Designing a nanobody against an HNH nuclease domain-containing protein

A glutamate on a loop of the target stands out at this site, because two arginines and an asparagine of the starting nanobody all converge on it. The target is an HNH nuclease domain-containing protein from Gammaproteobacteria. All structures and binding outcomes described here are computed, not measured.

Target sequence: MSKNWEYAAGLLWPVLVAAAKDRRKPIYGELAPLIQTNPLSVGNALEPIQAYCMDSKLPPLSAIVVGKTTGLPGGGFIAWDIDDIETAFEKVFDYPWSSIPNPFGGFSENDTIESLSNELIKAPSKAKEIYTKVKIRGTAQRIFRAALLKAYDCKCAICGFSFMEALEAAHIIPWSKAKPEERISPCNGVLLCSNHHRLFDVGIIKITTGFEILHGAAGRDYSDADRAATVLFNSELLRLPKDISVRPSVELIKKRNQAYEH

Starting nanobody: QVQLQESGGGLVQAGGSLRLSCAASGSTSNINLMGWYRQAPGKEREFVATIFDNGLTDYADSVKGRFTISRDNAKNTVYLQMNSLKPEDTAVYYCAVRFRRSGGGPAPSFYWGQGTQVTVSS

This is the structural model for those sequences.
């Protein structure tokens, strides 16, 4: 089993906040025992903290964790120009961290990408709860993709392409317009290969509320490759999950299709 | 099992017209695509035109503007109106149908008719 670095980040957050209030720069070696790892792996728990601070436009809290001999953050630190690191230290030290609840405090040791994606499949109504716990877009998207891979049996819902490296979790309502309960809901997603995902995103392929595939580029010249890869799937039914509770939402499909009617 | 019967082929002078028909019978539920392919002697079978049950049509570049595909869903029949025929259109024309499949997977195979000869004399 891989280590749960989000849970470990939750253990480190209050320690780093306390250090920031005291204007101290902990070294990797003193943090490693707190999360039951070696000093070389502490950066893996700092990465979620760095991502959260960058996404939330907060000072780079992880910057104050430094090497014993260098006095500088390790090579995984990307939130600030290392040549201007003293500015980052001052912004971290001067920030009122008590106004920020621990963003990883809701994680338990067993909250992995695998466990959260399984929970999402078993109970799609928990999508908002899981999204709120995760707080990091990249981690939330990994959970969403892992759930869709399971729901669709690792196959493109249009063409059956099964190399998982090129399978993508397509949003019906885009991330930027999706509510928190929709952002990682399996019902707001379809598993598509990269080509069909792109064609879906730009509106060349549509999905009806009856789960029919509509190919909408009338009047375009098609190559034989285009016909084989996508045009021949027009009027076909989408390959749906067996579990009805994780199938695409008819209401979200309707909402998407109204946005493309122009 | 579906059966496909083509008709309407024959001999025609260049510049002339023919109308091909293909009637599907037997197990015809869920036919979503009907179309025409052709094969000249010594050549591979090539795409001519298709029509989906929702009305989307597609034509090979060599026949655009000259050929028109249509279908009667109630009769499970597809038609190919061929105008301005050229000697290069000489071939055996095959009716093709494909059934709607449930779920993703490999593209379904076409079911083929026996073919009807079209000969365009200069």
């Amino acid at each position: 089993m891989s280590k749960n670095w989000e849970y470990a980040a939750g253990l480190l957050w209050p320690v780093l906040v306390a250090a920031a209030k005291d204007r101290r720069k902990p070294i990797y070696g003193e943090l490693a025992p707190l999360i039951q790892t070696n000093p070389l792996s502490v950066g893996n728990a700092l990465e979620p903290i760095q991502a959260y601070c960058m996404d939330s436009k907060l000072p780079p809290l992880s910057a104050i964790v430094v090497g014993k001999t260098t006095g500088l953050p390790g090579g995984g630190f990307i939130a600030w120009d290392i040549d201007d690191i003293e500015t980052a230290f001052e912004k971290v030290f001067d920030y009122p961290w008590s106004s920020i609840p621990n963003p990883f405090g809701g994680f338990s040791e067993n909250d992995t990408i695998e466990s959260l994606s399984n929970e999402l499949i078993k109970a799609p109504s928990k999508a908002k709860e899981i999204y709120t716990k995760v707080k990091i877009r990249g981690t939330a998207q990994r959970i969403f993709r892992a759930a869709l891979l399971k729901a669709y049996d690792c196959k493109c819902a249009i063409c059956g392409f099964s190399f998982m490296e090129a399978l993508e979790a397509a949003h019906i309502i885009p991330w930027s317009k999706a509510k928190p309960e929709e952002r990682i809901s399996p019902c707001n997603g379809v598993l598509l290969c990269s080509n069909h995902h792109r064609l879906f995103d730009v509106g060349i392929i549509k999905i009806t509320t009856g789960f029919e595939i509509l190919h909408g580029a009338a009047g375009r010249d098609y190559s034989d490759a285009d016909r084989a890869a996508t045009v021949l799937f027009n009027s076909e039914l989408l390959r749906l999950p067996k579990d009805i509770s994780v199938r695409p939402s008819v209401e979200l499909i309707k909402k998407r299709n109204q946005a493309y009617e122009h | 099992q579906v059966q496909l019967q083509e008709s309407g082929g024959g001999l025609v002078q260049a510049g002339g017209s023919l109308r091909l028909s293909c009637a599907a019978s037997g197990s015809t539920s869920n036919i979503n695509l009907m179309g025409w392919y052709r094969q000249a002697p010594g050549k591979e079978r090539e795409f001519v035109a298709t029509i989906f049950d929702n009305g989307l049509t597609d034509y090979a570049d060599s026949v655009k503007g000259r050929f028109t595909i249509s279908r009667d869903n109630a009769k499970n029949t597809v038609y190919l109106q061929m105008n301005s025929l050229k000697p290069e259109d000489t071939a055996v024309y095959y009716c093709a149908v494909r059934f709607r499949r449930s779920g993703g997977g490999p593209a379904p195979s076409f079911y083929w008719g026996q073919g009807t000869q079209v000969t365009v004399s200069s």

Numbering runs sequentially along each chain, not by an antibody scheme, and every residue numbered above 122 belongs to the target. The glutamate is Glu236. It accepts a hydrogen bond from Asn32 in the binder's first variable loop, CDR1, and forms salt bridges with Arg98 and Arg101 in CDR3. Nearby, CDR2 gathers around target Asn234. Each candidate is built on and compared with the working design, the best so far, which is initially the starting nanobody.

Candidate 1. The substitution is glycine 105 to aspartate, in CDR3, where the glycine only grazes target Cys159 and Gly160. With aspartate, the predicted hold on the target loosens, and the glycine stays. No reliable bound structure emerges, so contacts cannot explain the loss.

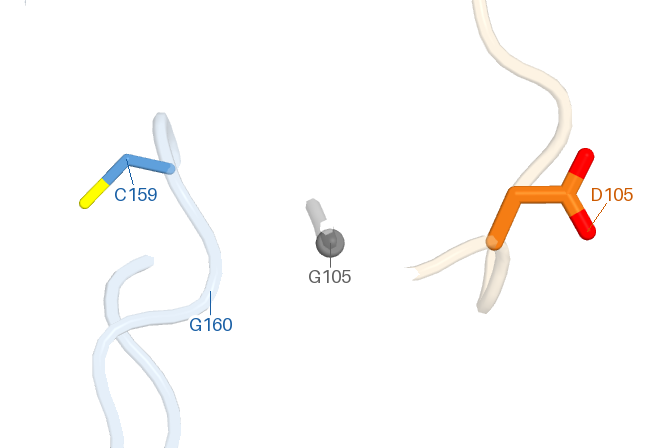
Glycine 105 to aspartate is overlaid on the earlier pose near target Cys159 and Gly160, with the old residue gray, the new side chain orange and target residues blue. Throughout, dashed lines are the polar contacts of just the one model drawn; some don't hold up in repeat predictions, and the text doesn't count them.

Candidate 2. The same lightly touching position takes the opposite charge, glycine 105 to lysine. Computed binding falls below that of the working design, and the placement of the binder is again uncertain. Since both charges fare badly, the cause may be added bulk or the loss of glycine's backbone freedom.

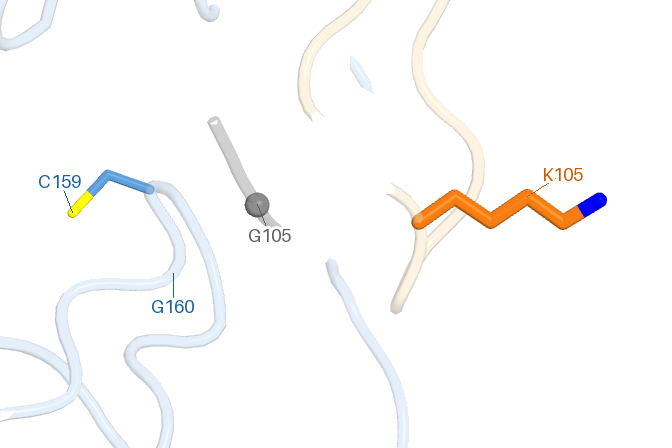
Glycine 105 to lysine is overlaid on the earlier pose beside target Cys159 and Gly160.

Candidate 3. In CDR2, asparagine 54 to tyrosine replaces an amide that hydrogen-bonds to target Asn234. According to the structural model, this decreases binding, so the asparagine remains. The new contacts are unresolved, but a large ring plausibly cannot reproduce a short polar link.

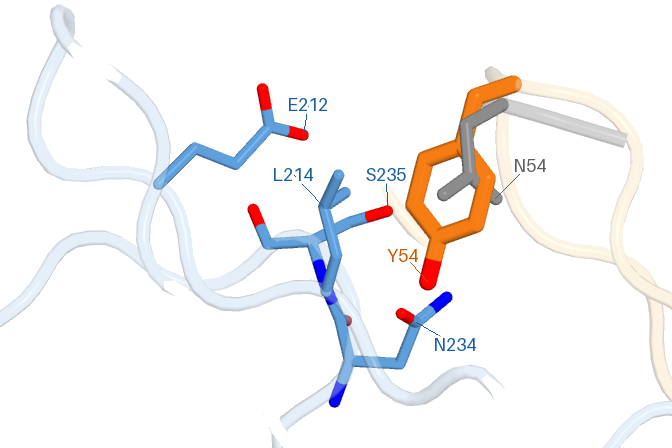
Asparagine 54 to tyrosine is laid onto the earlier pose among target Glu212, Leu214, Asn234 and Ser235.

Candidate 4. Arginine 101 to serine shortens a CDR3 residue that lies against target Phe233 and Glu236, holding the latter by a salt bridge and a backbone hydrogen bond. The prediction is that the binder probably binds less tightly, and the substitution is dropped. There is no dependable pose, though serine presumably lacks the reach to replace arginine.

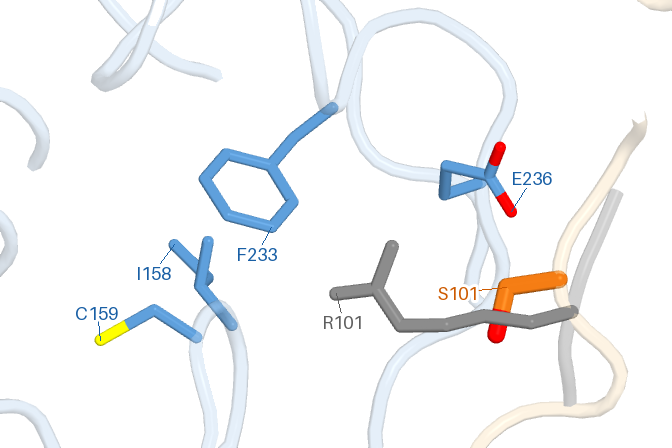
Arginine 101 to serine is shown with target Ile158, Cys159, Phe233 and Glu236.

Candidate 5. Three substitutions come together: phenylalanine 52 to leucine, leucine 56 to aspartate and glycine 105 to tyrosine. In CDR2, Phe52 rests on target Leu232 and Asn234, and Leu56 on Ala218 and Asn234, while Gly105 in CDR3 brushes Cys159 and Gly160. It would seem that the set leaves predicted affinity lower, and none is kept. The bound geometry is unclear, and either poorer CDR2 packing or a bulky residue at 105 could be responsible.

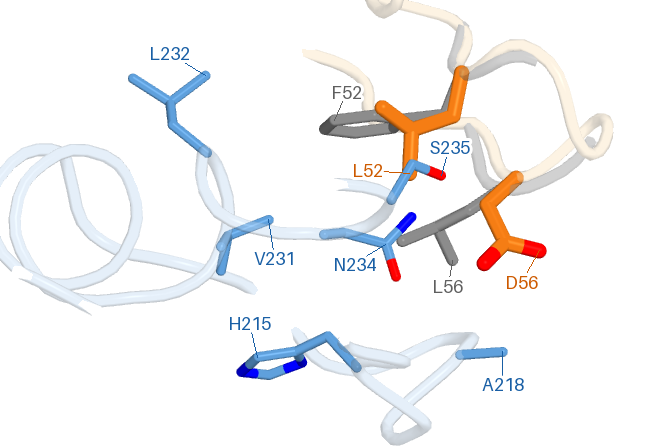
Leucine 56 to aspartate and phenylalanine 52 to leucine are overlaid on the earlier pose near target Ala218, Leu232 and Asn234.

Candidate 6. Phenylalanine 52 to leucine now joins aspartate 58 to serine and arginine 101 to glutamate. Phe52 and Arg101 make the contacts already described, and Asp58 in CDR2 leans on target Tyr222 and pairs with Arg227. With these substitutions, the modelled grip loosens, and the working design stands. No trustworthy pose results. Removing a salt bridge and putting an acid beside target Glu236 both look costly, but their effects cannot be separated.

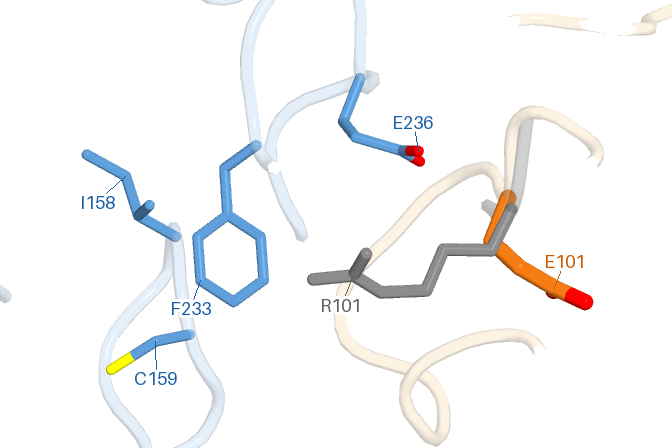
Arginine 101 to glutamate is laid onto the earlier pose beside target Ile158, Cys159, Phe233 and Glu236.

Candidate 7. Phenylalanine 52 to tryptophan, asparagine 54 to lysine and leucine 56 to methionine alter all three CDR2 residues that meet target Asn234. Scoring places this combination below the working design in predicted binding, so it is set aside. Longer side chains may crowd the patch, but without a settled pose no single substitution can be blamed.

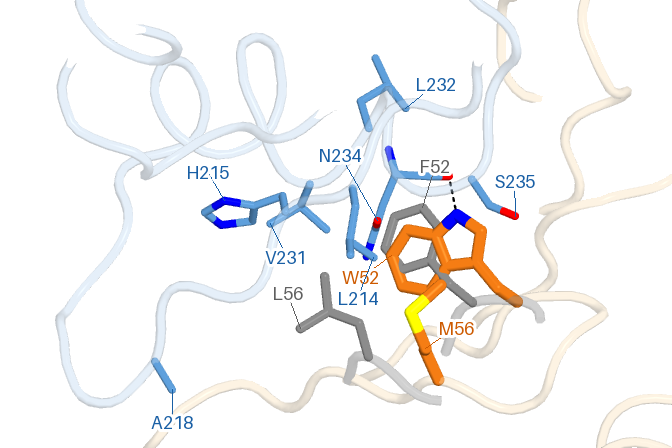
Phenylalanine 52 to tryptophan and leucine 56 to methionine appear with target Ala218, Val231, Leu232 and Asn234.

Candidate 8. Glycine 104 to asparagine adds a side chain where CDR3 skims target Cys156, Ala157, Ile158, Gly160 and Arg239. According to the structural model, binding increases, and this becomes the working design. Asn104 lies against target Arg239 and hydrogen-bonds to the backbone of Leu240. Binder Arg101 gains a hydrogen bond to the backbone of Leu237 and touches Arg239, despite their like charges. A neutral amide suits exposed backbone, and it may help seat CDR3 along this loop.

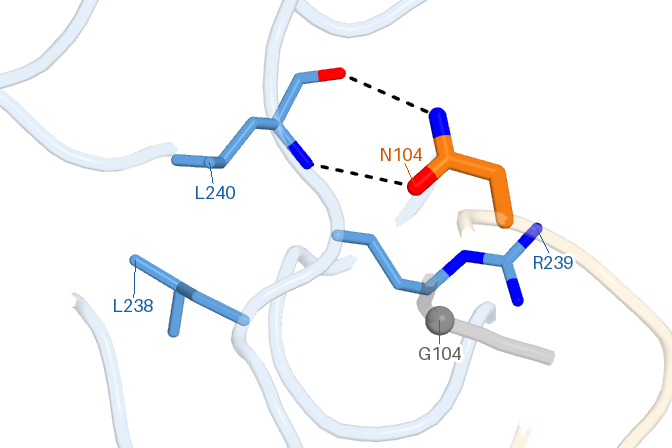
Glycine 104 to asparagine is shown by target Leu238, Arg239 and Leu240, with the old binder laid onto the new pose.

Candidate 9. Alanine 107 to leucine enlarges a CDR3 residue that has no lasting contact with the target. The binder probably holds more tightly, by the prediction, and the leucine is carried forward alongside Asn104. Leu107 nestles against target Leu232, Phe233 and Glu236, so burial of nonpolar surface is the likely reason. Elsewhere, Asn32 gains a hydrogen bond to the backbone of Asn234, Arg100 settles against Glu236 and Arg101 against Phe233. Binder Asp53 is also no longer close to the like-charged Glu212.

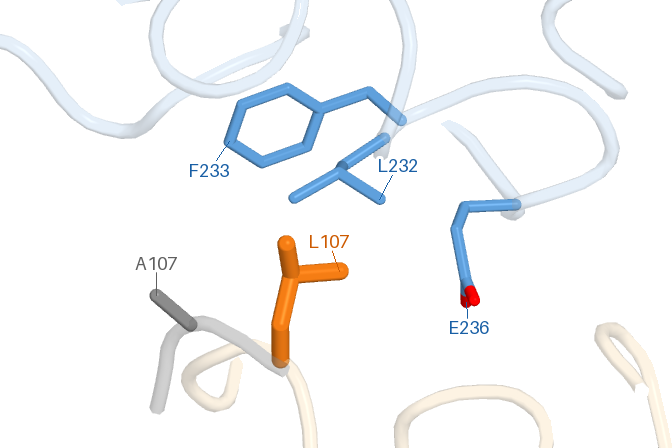
Alanine 107 to leucine appears with target Leu232, Phe233 and Glu236.

Candidate 10. Arginine 101 to valine replaces a residue that now hydrogen-bonds to the backbones of target Ile158 and Leu237 and contacts Phe233, Glu236 and Arg239. It would seem that valine leaves predicted affinity far lower, so the arginine stays. No credible pose is found. As both polar serine and nonpolar valine lose, the position appears to need arginine's length and hydrogen-bonding tip.

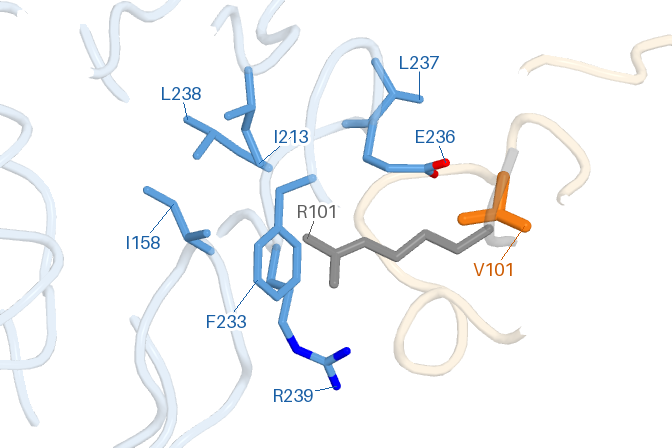
Arginine 101 to valine is shown among target Ile158, Phe233, Glu236, Leu237 and Arg239.

Candidate 11. Arginine 100 to alanine trims the neighbouring CDR3 residue, which forms a salt bridge with target Glu212, hydrogen-bonds to the backbone of Ser235 and rests on Glu236. With alanine, the computed hold loosens greatly, and Arg100 is retained. The new arrangement is uncertain, but a methyl group can supply neither polar interaction, which probably accounts for the loss.

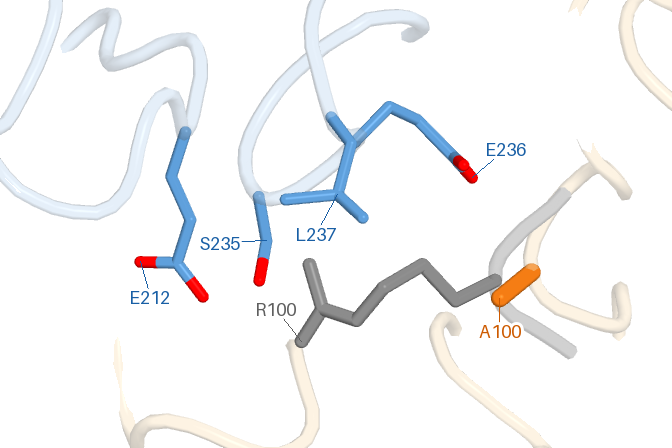
Arginine 100 to alanine appears with target Glu212, Ser235, Glu236 and Leu237.

Candidate 12. Asparagine 104 to lysine changes the residue that touches target Arg239, bonds to it through its own backbone and hydrogen-bonds to Leu240. Scoring puts predicted binding far below that of the working design, which keeps its asparagine. Lys104 retains only the backbone bond to Arg239. Packing is also lost between Phe52 and Leu232, Asp58 and Arg227, and Arg100 and Glu236. A positive charge beside Arg239 may be repelled, shifting the whole binder.

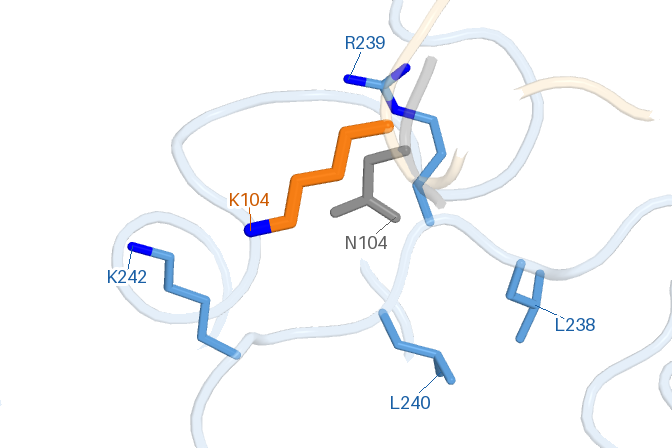
Asparagine 104 to lysine is shown near target Leu238, Arg239, Leu240 and Lys242.

Candidate 13. Aspartate 53 to serine and threonine 57 to isoleucine in CDR2 accompany phenylalanine 99 to leucine in CDR3. Asp53 hydrogen-bonds to target Ser235, Thr57 makes no steady contact, and Phe99 just reaches Glu236. According to the structural model, the set increases binding, and all three enter the working design. Ser53 keeps the hydrogen bond, Ile57 still lacks a steady partner, and Leu99 remains marginal. The contacts therefore do not explain the gain, and no one substitution can take the credit.

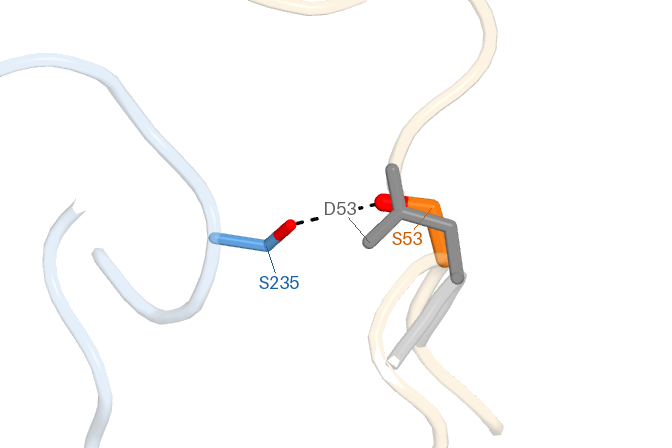
Aspartate 53 to serine appears beside target Ser235.

Candidate 14. Asparagine 104 to glycine restores the starting residue where CDR3 meets target Arg239 and Leu240. The prediction is that the binder probably binds about as tightly, and the working design keeps Asn104. Gly104 only skims Leu237, Leu238 and Arg239, and Ser53 loses its bond to Ser235. Arg101 parts from Arg239, giving up packing but also a like-charge encounter. The earlier benefit of asparagine thus seems to depend on context, perhaps because the later substitutions now steady the interface.

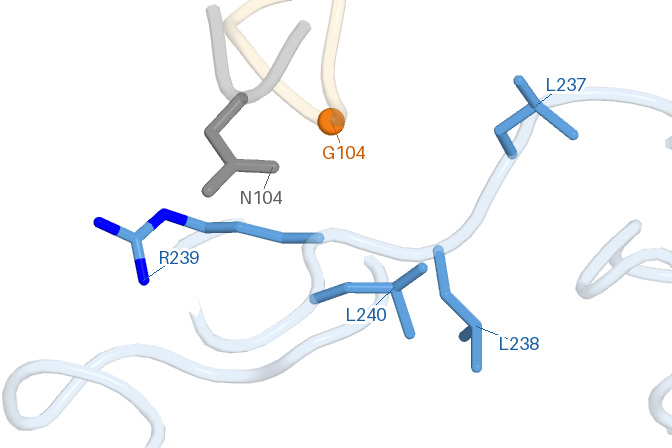
Asparagine 104 to glycine is shown with target Leu237, Leu238, Arg239 and Leu240.

The best design overall is candidate 13, which differs from the start by Ser53, Ile57, Leu99, Asn104 and Leu107. Its predicted binding is far better than that of the starting nanobody, and its interface is modelled with moderate confidence.

Final nanobody: QVQLQESGGGLVQAGGSLRLSCAASGSTSNINLMGWYRQAPGKEREFVATIFSNGLIDYADSVKGRFTISRDNAKNTVYLQMNSLKPEDTAVYYCAVRLRRSGNGPLPSFYWGQGTQVTVSS

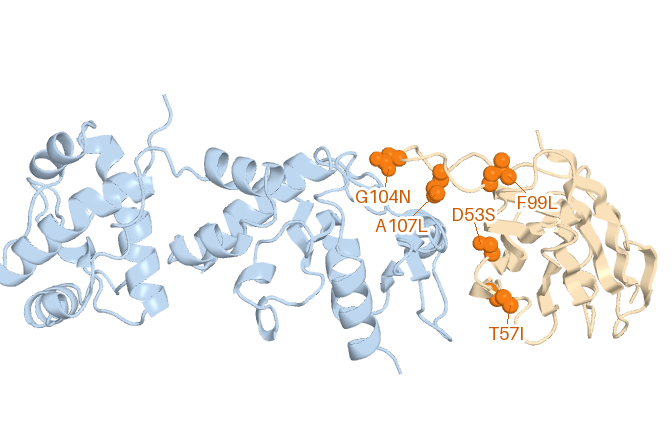
The whole final complex is shown with the target pale blue, the binder pale orange and the side chains that differ from the start as orange spheres.

Against this target, the predictions favor a CDR3 that follows the stretch from Leu232 to Leu240 and hydrogen-bonds to its backbone. Arginines at binder positions 100 and 101 have the clearest support, while Arg98 and Asn32, never varied, engage Glu236. Leucine is favored over alanine at 107, where it covers target Leu232 and Phe233. Position 104 suits a small neutral residue, either asparagine or, in the final context, glycine. Glycine is preferred at 105, where its backbone ends up bonded to Arg239.

In CDR2, the predictions favor keeping the compact amide of Asn54 at target Asn234. They also support nonpolar Phe52 and Leu56 beside it, Asp58 opposite Arg227, and the trio of Ser53, Ile57 and CDR3's Leu99, although all of these are tested only in combination. They argue against shortening Arg100 or Arg101, placing lysine at 104 beside target Arg239, putting either charge at 105, and crowding Asn234 with larger side chains.